A surface that mixes helix and loop poses a double problem for a binder: nonpolar side chains must be covered closely enough to displace water, while polar groups buried along with them need new hydrogen-bond partners. The site considered here, on a bacterial type-4 uracil-DNA glycosylase, is of this kind, with aromatic and aliphatic residues set among side-chain amides. The binder is a nanobody, and each chain is numbered sequentially, without an antibody scheme. All structures and binding effects are computed predictions that only experiment could confirm.

Target sequence: MKACQLCPLGKTRKNLVFGEGNPYAQIVFVGEAPGADEDEQGQPFVGRAGQLLTKIIEAMGLMRKDVYICNILKCRPPGNRNPLPNEIELCEPFLKNQLQIISPRVICTLGKFAAQTLLKTETPITALRGRFQSYEGIKLMPTYHPAYLLRNPSAKKFVWEDVKMIMKEVKA

Starting nanobody: QLQLVESGGGLVQAGGSMRLSCAASGTLDIYLMGWHRQAPGKQRELVAKIIDGRTKYDDSVKGRFTISRDNTKNTVYLQMNSLKVEDTAVYYCAAYPIPSLAHAYWGQGTQVTVSS

The predicted pose of the binder on its target:
């Protein structure tokens, strides 16, 4: 297992969380960074928000093994703070490599941070979600983060609208 | 650390064929293998990939190129048929560890030149 020390987060993480899933996936989910549970287990989206993401994937008629799940950062920021710009700069190239080799039909960004970072915009997630964007020549659908849905269940309908558009795109 | 060495490049006339080889210093079982190319002045692009016998190709080479692997020889091949001048590039073999896919081991590359 590679021991990445490109940025200071390498000194505070328990485990690298590169991603997991199907190397031929049509859909890649991209979040912000590992949380406490992910850091402990070395797997993406395994905490409470991750369990909700699993249910969303199942509602799409898929299993986690049918998609690829990862984050912009591969290391947990201390205390789950927001990633710093230099951490993103050093870590995003791993994501670009993953997306290049997987070559999905659609990237689904989870939450404002992932969307704003990849699209290089400060536009709010409420204005970004629900419309296909482009990242590295790949269609990108921004949507709400599952953690937001745990606090705001009424927003689940918007995520469902967004993922229905993704399902239509990958079936075409 | 896995090492990759490409061979088989050279000069070929348009319409011709060429086979590239990528010899690995170890087992390929835990890697997704890919061929990339970089034309002069352009960014490196994925041409073909293979994992567990399943293959995928860039649209520009479909029907003309075939990727294959021989795990007993730890070697990956790219059979290139009906070559076009646009196929001129340095061709690189890459190995991506499964399941991370976050980084790759690269060969040094082999030049393929297609003349009209």
């Amino acid at each position: 297992m590679k021991a990445c020390q490109l940025c200071p987060l390498g000194k505070t993480r328990k485990n690298l969380v590169f991603g997991e899933g199907n190397p031929y996936a049509q859909i890649v989910f991209v979040g912000e960074a590992p949380g406490a549970d992910e850091d402990e287990q070395g797997q993406p989206f395994v905490g409470r928000a991750g369990q909700l993401l699993t249910k969303i994937i199942e509602a799409m008629g898929l299993m986690r093994k049918d998609v690829y799940i990862c984050n912009i950062l591969k290391c947990r920021p201390p205390g789950n703070r927001n990633p710093l710009p230099n951490e993103i700069e050093l870590c995003e190239p791993f994501l670009k490599n993953q997306l290049q080799i997987i070559s999905p039909r659609v990237i689904c960004t989870l939450g404002k941070f992932a969307a704003q970072t990849l699209l290089k915009t400060e536009t709010p997630i409420t204005a970004l979600r629900g419309r296909f964007q482009s990242y590295e020549g790949i269609k990108l659908m921004p949507t709400y983060h599952p953690a937001y849905l745990l606090r705001n269940p009424s927003a689940k309908k918007f995520v469902w609208e967004d993922v229905k558009m993704i399902m239509k795109e990958v079936k075409a | 650390q896995l090492q990759l060495v490409e061979s088989g490049g050279g000069l070929v006339q348009a319409g011709g064929s060429m086979r590239l080889s990528c010899a690995a210093s170890g087992t390929l079982d835990i890697y997704l293998m890919g061929w990339h190319r970089q034309a002069p002045g352009k960014q490196r692009e994925l041409v073909a990939k293979i994992i567990d016998g399943r293959t995928k190709y860039d649209d520009s080479v479909k029907g003309r190129f075939t990727i294959s692997r021989d795990n007993t020889k730890n070697t990956v091949y790219l059979q290139m048929n009906s070559l076009k001048v646009e196929d001129t590039a340095v061709y690189y073999c890459a190995a991506y560890p499964i399941p991370s896919l976050a980084h790759a081991y690269w060969g040094q590359g082999t030049q393929v030149t297609v003349s009209s």

In the starting model, the nanobody's CDR2 lies against the target loop bearing Pro23 and Tyr24, while CDR3 meets the helix running from Phe94 to Ile102. On that helix, target Ile101 is surrounded by residues from all three CDRs and the framework.

The first mutant, L101W in CDR3, scores below the starting design. Binder Leu101 rests against target Pro23, Ile101 and Ile102, and with tryptophan there the calculation finds no reliable binding mode. The indole is probably too large for this space between loop and helix.

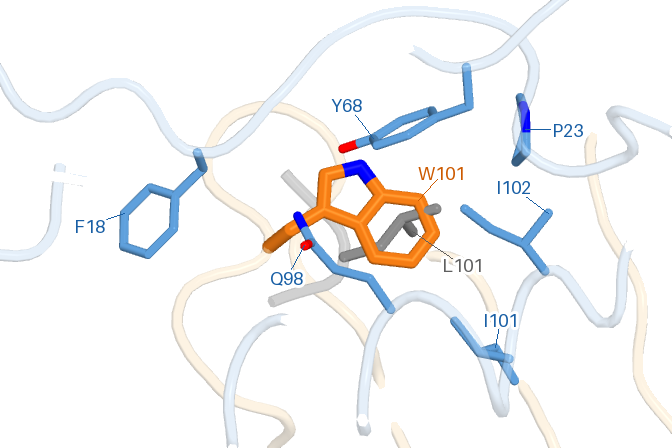
L101W is laid onto the earlier design's pose near target Pro23, Ile101 and Ile102, with the old side chain gray, the new one orange and the target's residues blue. These views use one predicted model apiece and draw its polar contacts as dashes; the text counts only contacts that most of the models share.

K56W, in CDR2, is favored by the calculation and becomes the best design so far. The lysine donates a hydrogen bond to the backbone of target Ser103, whereas the tryptophan lies against both Ser103 and Tyr24. Framework His36 also gains contact with target Gln100. Covering these loop residues with a broad ring seems to be worth more than the lost hydrogen bond.

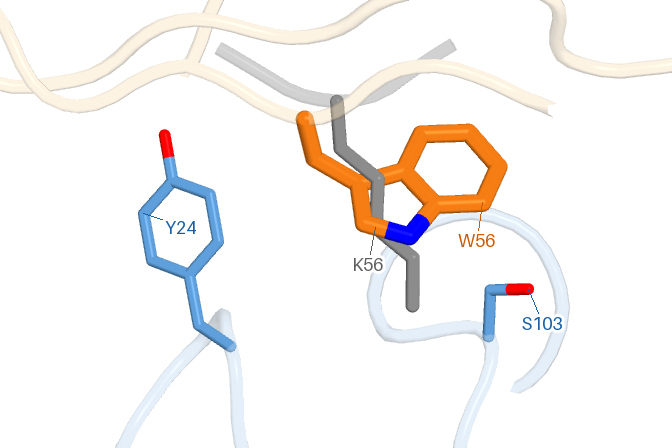
K56W is shown with target Tyr24 and Ser103.

On this background, L101S is predicted to be severely damaging. Leucine's contacts with target Pro23, Ile101 and Ile102 give way to a complex that cannot be placed with confidence. A small, polar serine presumably leaves these nonpolar residues uncovered.

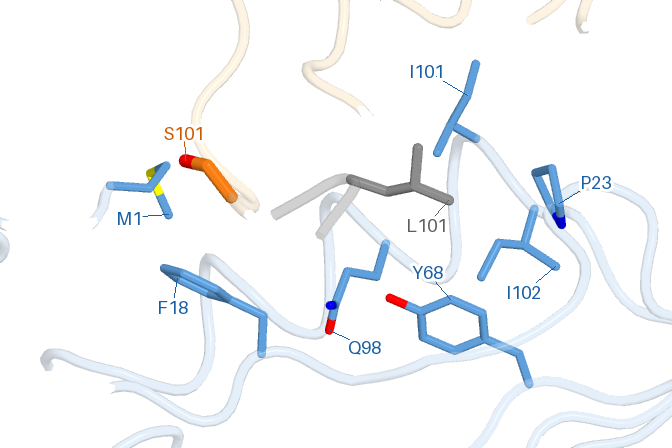
L101S is laid onto the earlier design's pose among target Pro23, Tyr68, Ile101 and Ile102.

The double mutant L32R with L101I scores far below the best design so far. Both leucines, one in CDR1 and one in CDR3, touch target Pro23 and Ile101, and no dependable arrangement emerges once they are replaced. A charge beside a nonpolar patch and an altered side-chain shape are both plausible causes, which this mutant cannot separate.

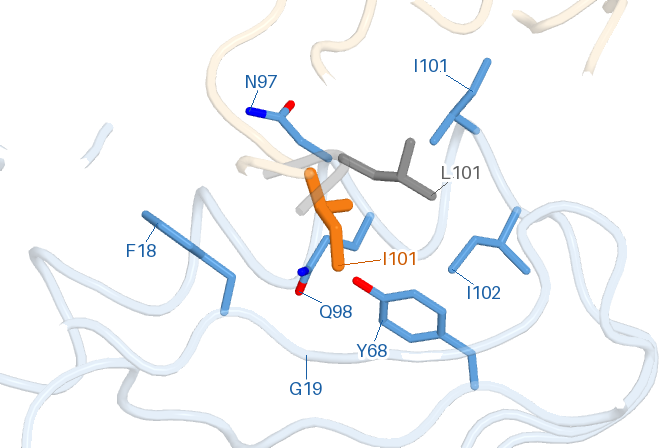
L101I from the double mutant is laid onto the earlier design's pose near target Tyr68, Gln98, Ile101 and Ile102.

R54K, in CDR2, is predicted to be tolerated, with essentially no change, and arginine is retained. Either residue hydrogen-bonds to target Tyr24 through its backbone and lies alongside that tyrosine. Both are long, flexible and positively charged, so the guanidinium group itself appears dispensable.

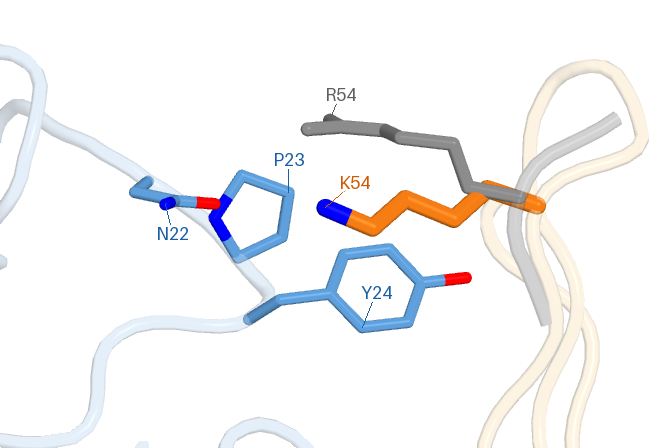
R54K is shown beside target Asn22, Pro23 and Tyr24.

L101I on its own is strongly disfavored by the calculation. Where leucine spans target Pro23, Ile101 and Ile102, its isomer yields no convincing complex. Isoleucine is just as large and about as hydrophobic, but it branches next to the backbone. Together with the tryptophan and serine mutants, this suggests that the position selects for shape. It also shows that L101I could account for the earlier double mutant without any contribution from L32R.

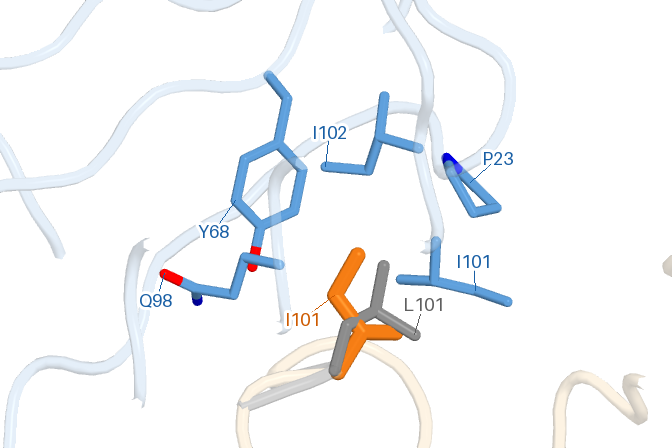
L101I is shown with target Pro23, Tyr68, Gln98, Ile101 and Ile102.

L32Y underperforms in silico. The tyrosine keeps leucine's contact with target Pro23 but loses the one with target Ile101. The disturbance extends to CDR3, where binder Ser100 loses its backbone hydrogen bond to target Tyr68, and binder Leu101 trades contact with Pro23 for contact with Gln98. The larger ring may be displacing its neighbors.

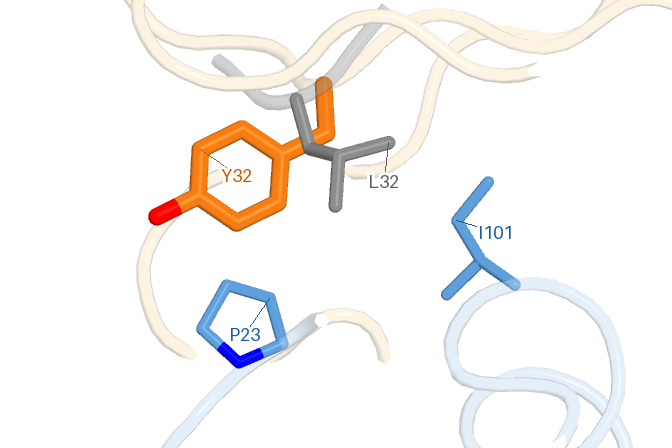
L32Y is shown against target Pro23 and Ile101.

The predicted effect of L32I is positive, and the mutation is carried forward with K56W. Isoleucine preserves the contacts with target Pro23 and Ile101, while binder Leu101 now reaches target Gln98 without giving up Pro23. A compact aliphatic group at position 32 apparently lets CDR1 and CDR3 settle together. The same exchange of isomers thus has opposite predicted effects at two positions facing the same patch.

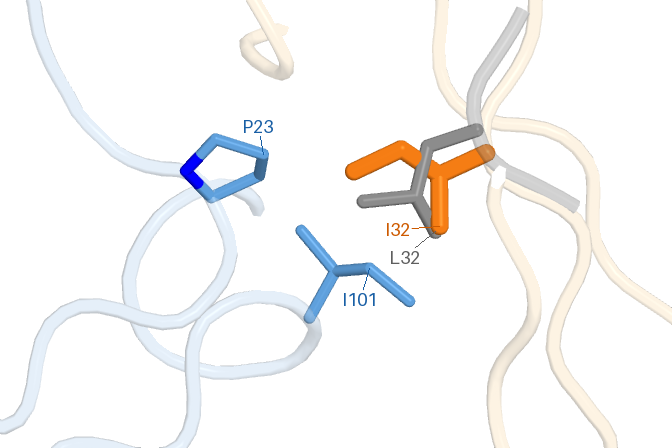
L32I is shown against target Pro23 and Ile101.

R54Y scores far below the best design so far. Arginine offers target Tyr24 both a backbone hydrogen bond and close packing, but the tyrosine mutant has no trustworthy docked structure. Since lysine is tolerated, the position may need flexibility or positive charge, although the contacts do not explain so large an effect.

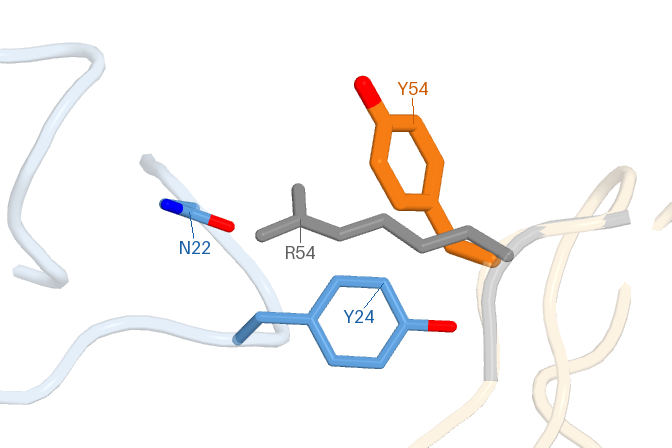
R54Y is shown near target Asn22 and Tyr24.

P99R and H103I, made together in CDR3, are predicted to be advantageous, and both are kept. Binder Pro99 has a backbone hydrogen bond to target Tyr68, whereas the arginine finds no consistent partner. Binder His103 touches target Met1, and isoleucine extends this contact to Phe94. Meanwhile binder Leu101 gains packing against Tyr68 and a backbone-to-backbone hydrogen bond with target Gln98. Better nonpolar coverage is an attractive explanation, but removing proline may also relax the loop, so neither mutation can take the credit alone.

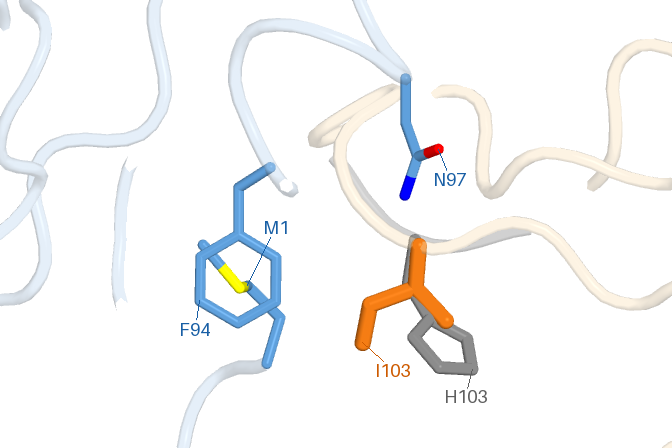
H103I is shown with target Met1, Phe94 and Asn97.

For A102L, also in CDR3, the predicted effect is strongly negative. Alanine sits against target Phe94 and Gln98, with its backbone hydrogen-bonded to Asn97. Leucine keeps these contacts and adds target Met1 and Phe18, and binder Ile51 picks up Pro23. However, binder Leu101 loses both its contact with Pro23 and its backbone bond to Gln98. The extra bulk probably levers this sensitive neighbor out of place, at a cost the added contacts do not repay.

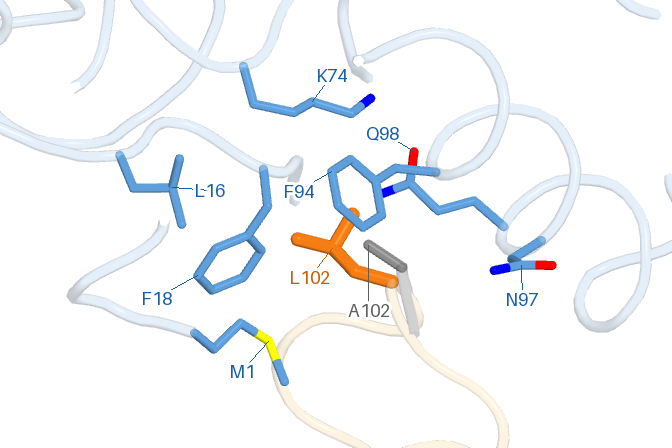
A102L is shown among target Met1, Phe18, Phe94, Asn97 and Gln98.

The combination of I50P in CDR2 and S100G in CDR3 is heavily disfavored by the calculation. Binder Ile50 only grazes target Tyr24, and proline makes no lasting contact. Binder Ser100 lies against target Phe18, with backbone hydrogen bonds to Tyr68 and Gln98; the glycine instead bonds to target Gln26 and Val170, with the nanobody docked differently. Proline may distort CDR2, glycine may loosen CDR3, or both may contribute.

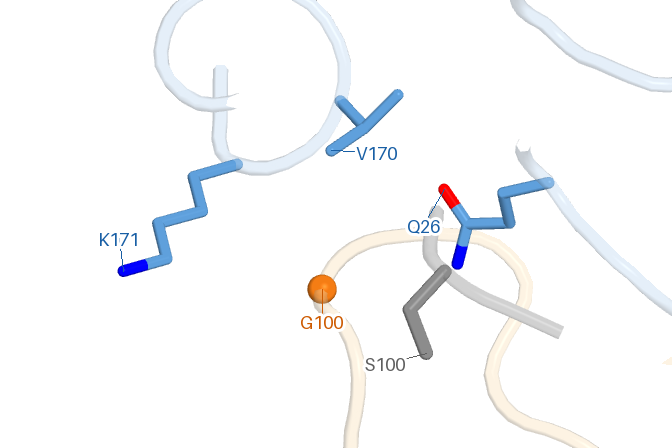
S100G is shown near target Gln26, Val170 and Lys171, with the old binder laid onto the new pose.

I32D paired with A102L underperforms in silico by a wide margin. Binder Ile32 covers target Pro23 and Ile101, and Ala102 fits against the helix, but the double mutant settles into no credible complex. Burying a carboxylate against nonpolar residues is expected to be costly. Because A102L is already very damaging in the calculation, however, the aspartate's share is unknown.

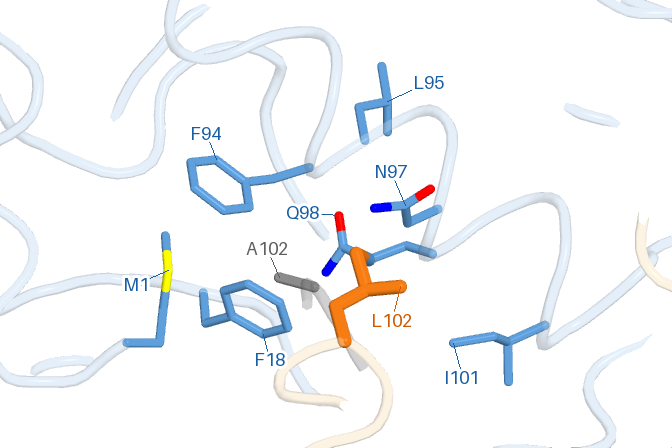
A102L from the double mutant is shown with target Phe18, Phe94, Asn97 and Gln98.

I51L, in CDR2, scores above the best design so far and is adopted. Leucine, like isoleucine, rests on target Tyr24 and hydrogen-bonds to it through the backbone. The visible difference lies at binder Ile32, which now touches Tyr24 as well. Moving the branch point may allow closer packing around the ring, though the contacts at position 51 itself offer no explanation.

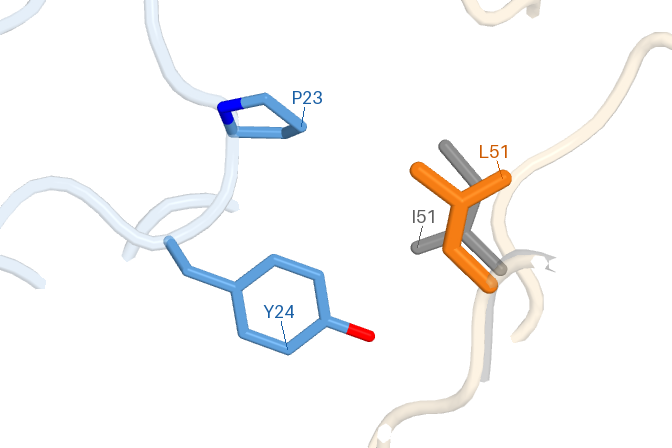
I51L is shown beside target Pro23 and Tyr24.

W56K, which restores the starting residue, is predicted to be damaging. Lysine still touches target Tyr24 but lacks tryptophan's contact with Ser103. A close approach of like charges, between binder Arg99 and target Lys2, also disappears, yet this evidently does not compensate. The comparison supports the value of a broad ring at position 56 in a second background.

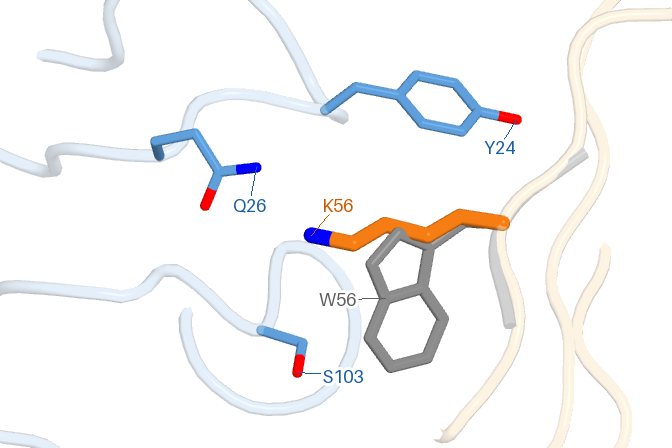
W56K is shown with target Tyr24, Gln26 and Ser103.

G34P, in CDR1, is disfavored by the calculation, so glycine stays. Proline turns a marginal contact with target Ile101 into real packing, but binder Trp56 loses its contact with target Ser103. Proline restricts the backbone and removes an amide hydrogen, which may shift the binding surface enough to outweigh the local gain.

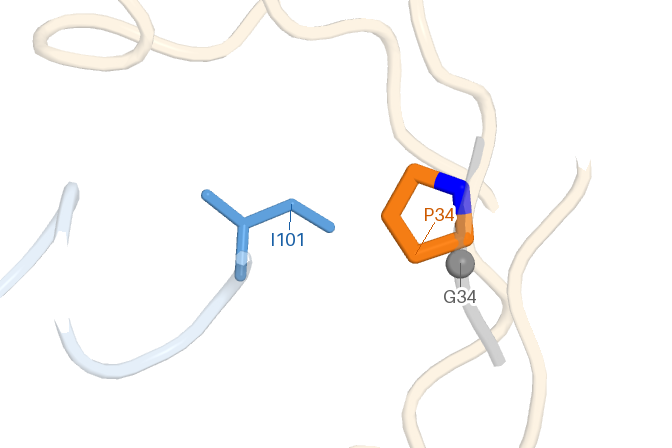
G34P is shown next to target Ile101.

The best design overall carries L32I, I51L, K56W, P99R and H103I. It scores far above the starting nanobody, and its interface is modelled with confidence.

Final nanobody: QLQLVESGGGLVQAGGSMRLSCAASGTLDIYIMGWHRQAPGKQRELVAKILDGRTWYDDSVKGRFTISRDNTKNTVYLQMNSLKVEDTAVYYCAAYPIRSLAIAYWGQGTQVTVSS

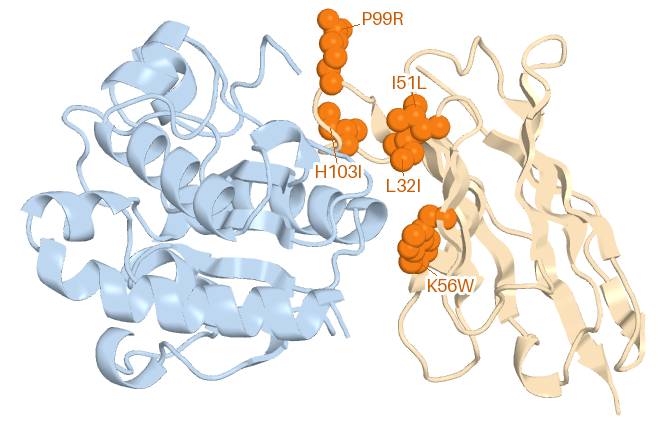
The whole final complex is shown with the target pale blue, the binder pale orange and the side chains that differ from the start as orange spheres.

The predictions favor a binder that encloses target Ile101 and the adjoining Pro23 and Tyr24 with closely fitted side chains. Binder position 101 is the most exacting of those varied, preferring leucine to larger, smaller and isomeric alternatives. Its neighbors Ser100 and Ala102 supply backbone hydrogen bonds to target Tyr68, Gln98 and Asn97, and position 102 does better small. Binder Ile103 covers target Met1 and Phe94, though its benefit is seen only together with Arg99, which ends up near the like charge of target Lys2.

Around target Tyr24, the calculation prefers isoleucine at binder position 32, leucine at 51, arginine or lysine at 54 and tryptophan at 56. Binder Lys49, never varied, hydrogen-bonds to the backbone of both loop and helix, while His36, Leu46, Tyr96 and Trp106 of the nanobody line the helix. The predictions argue against aromatic replacements at 32, 54 and 101, added bulk at 102 and proline at 34, and more generally against gaining a local contact at the expense of the fit around it.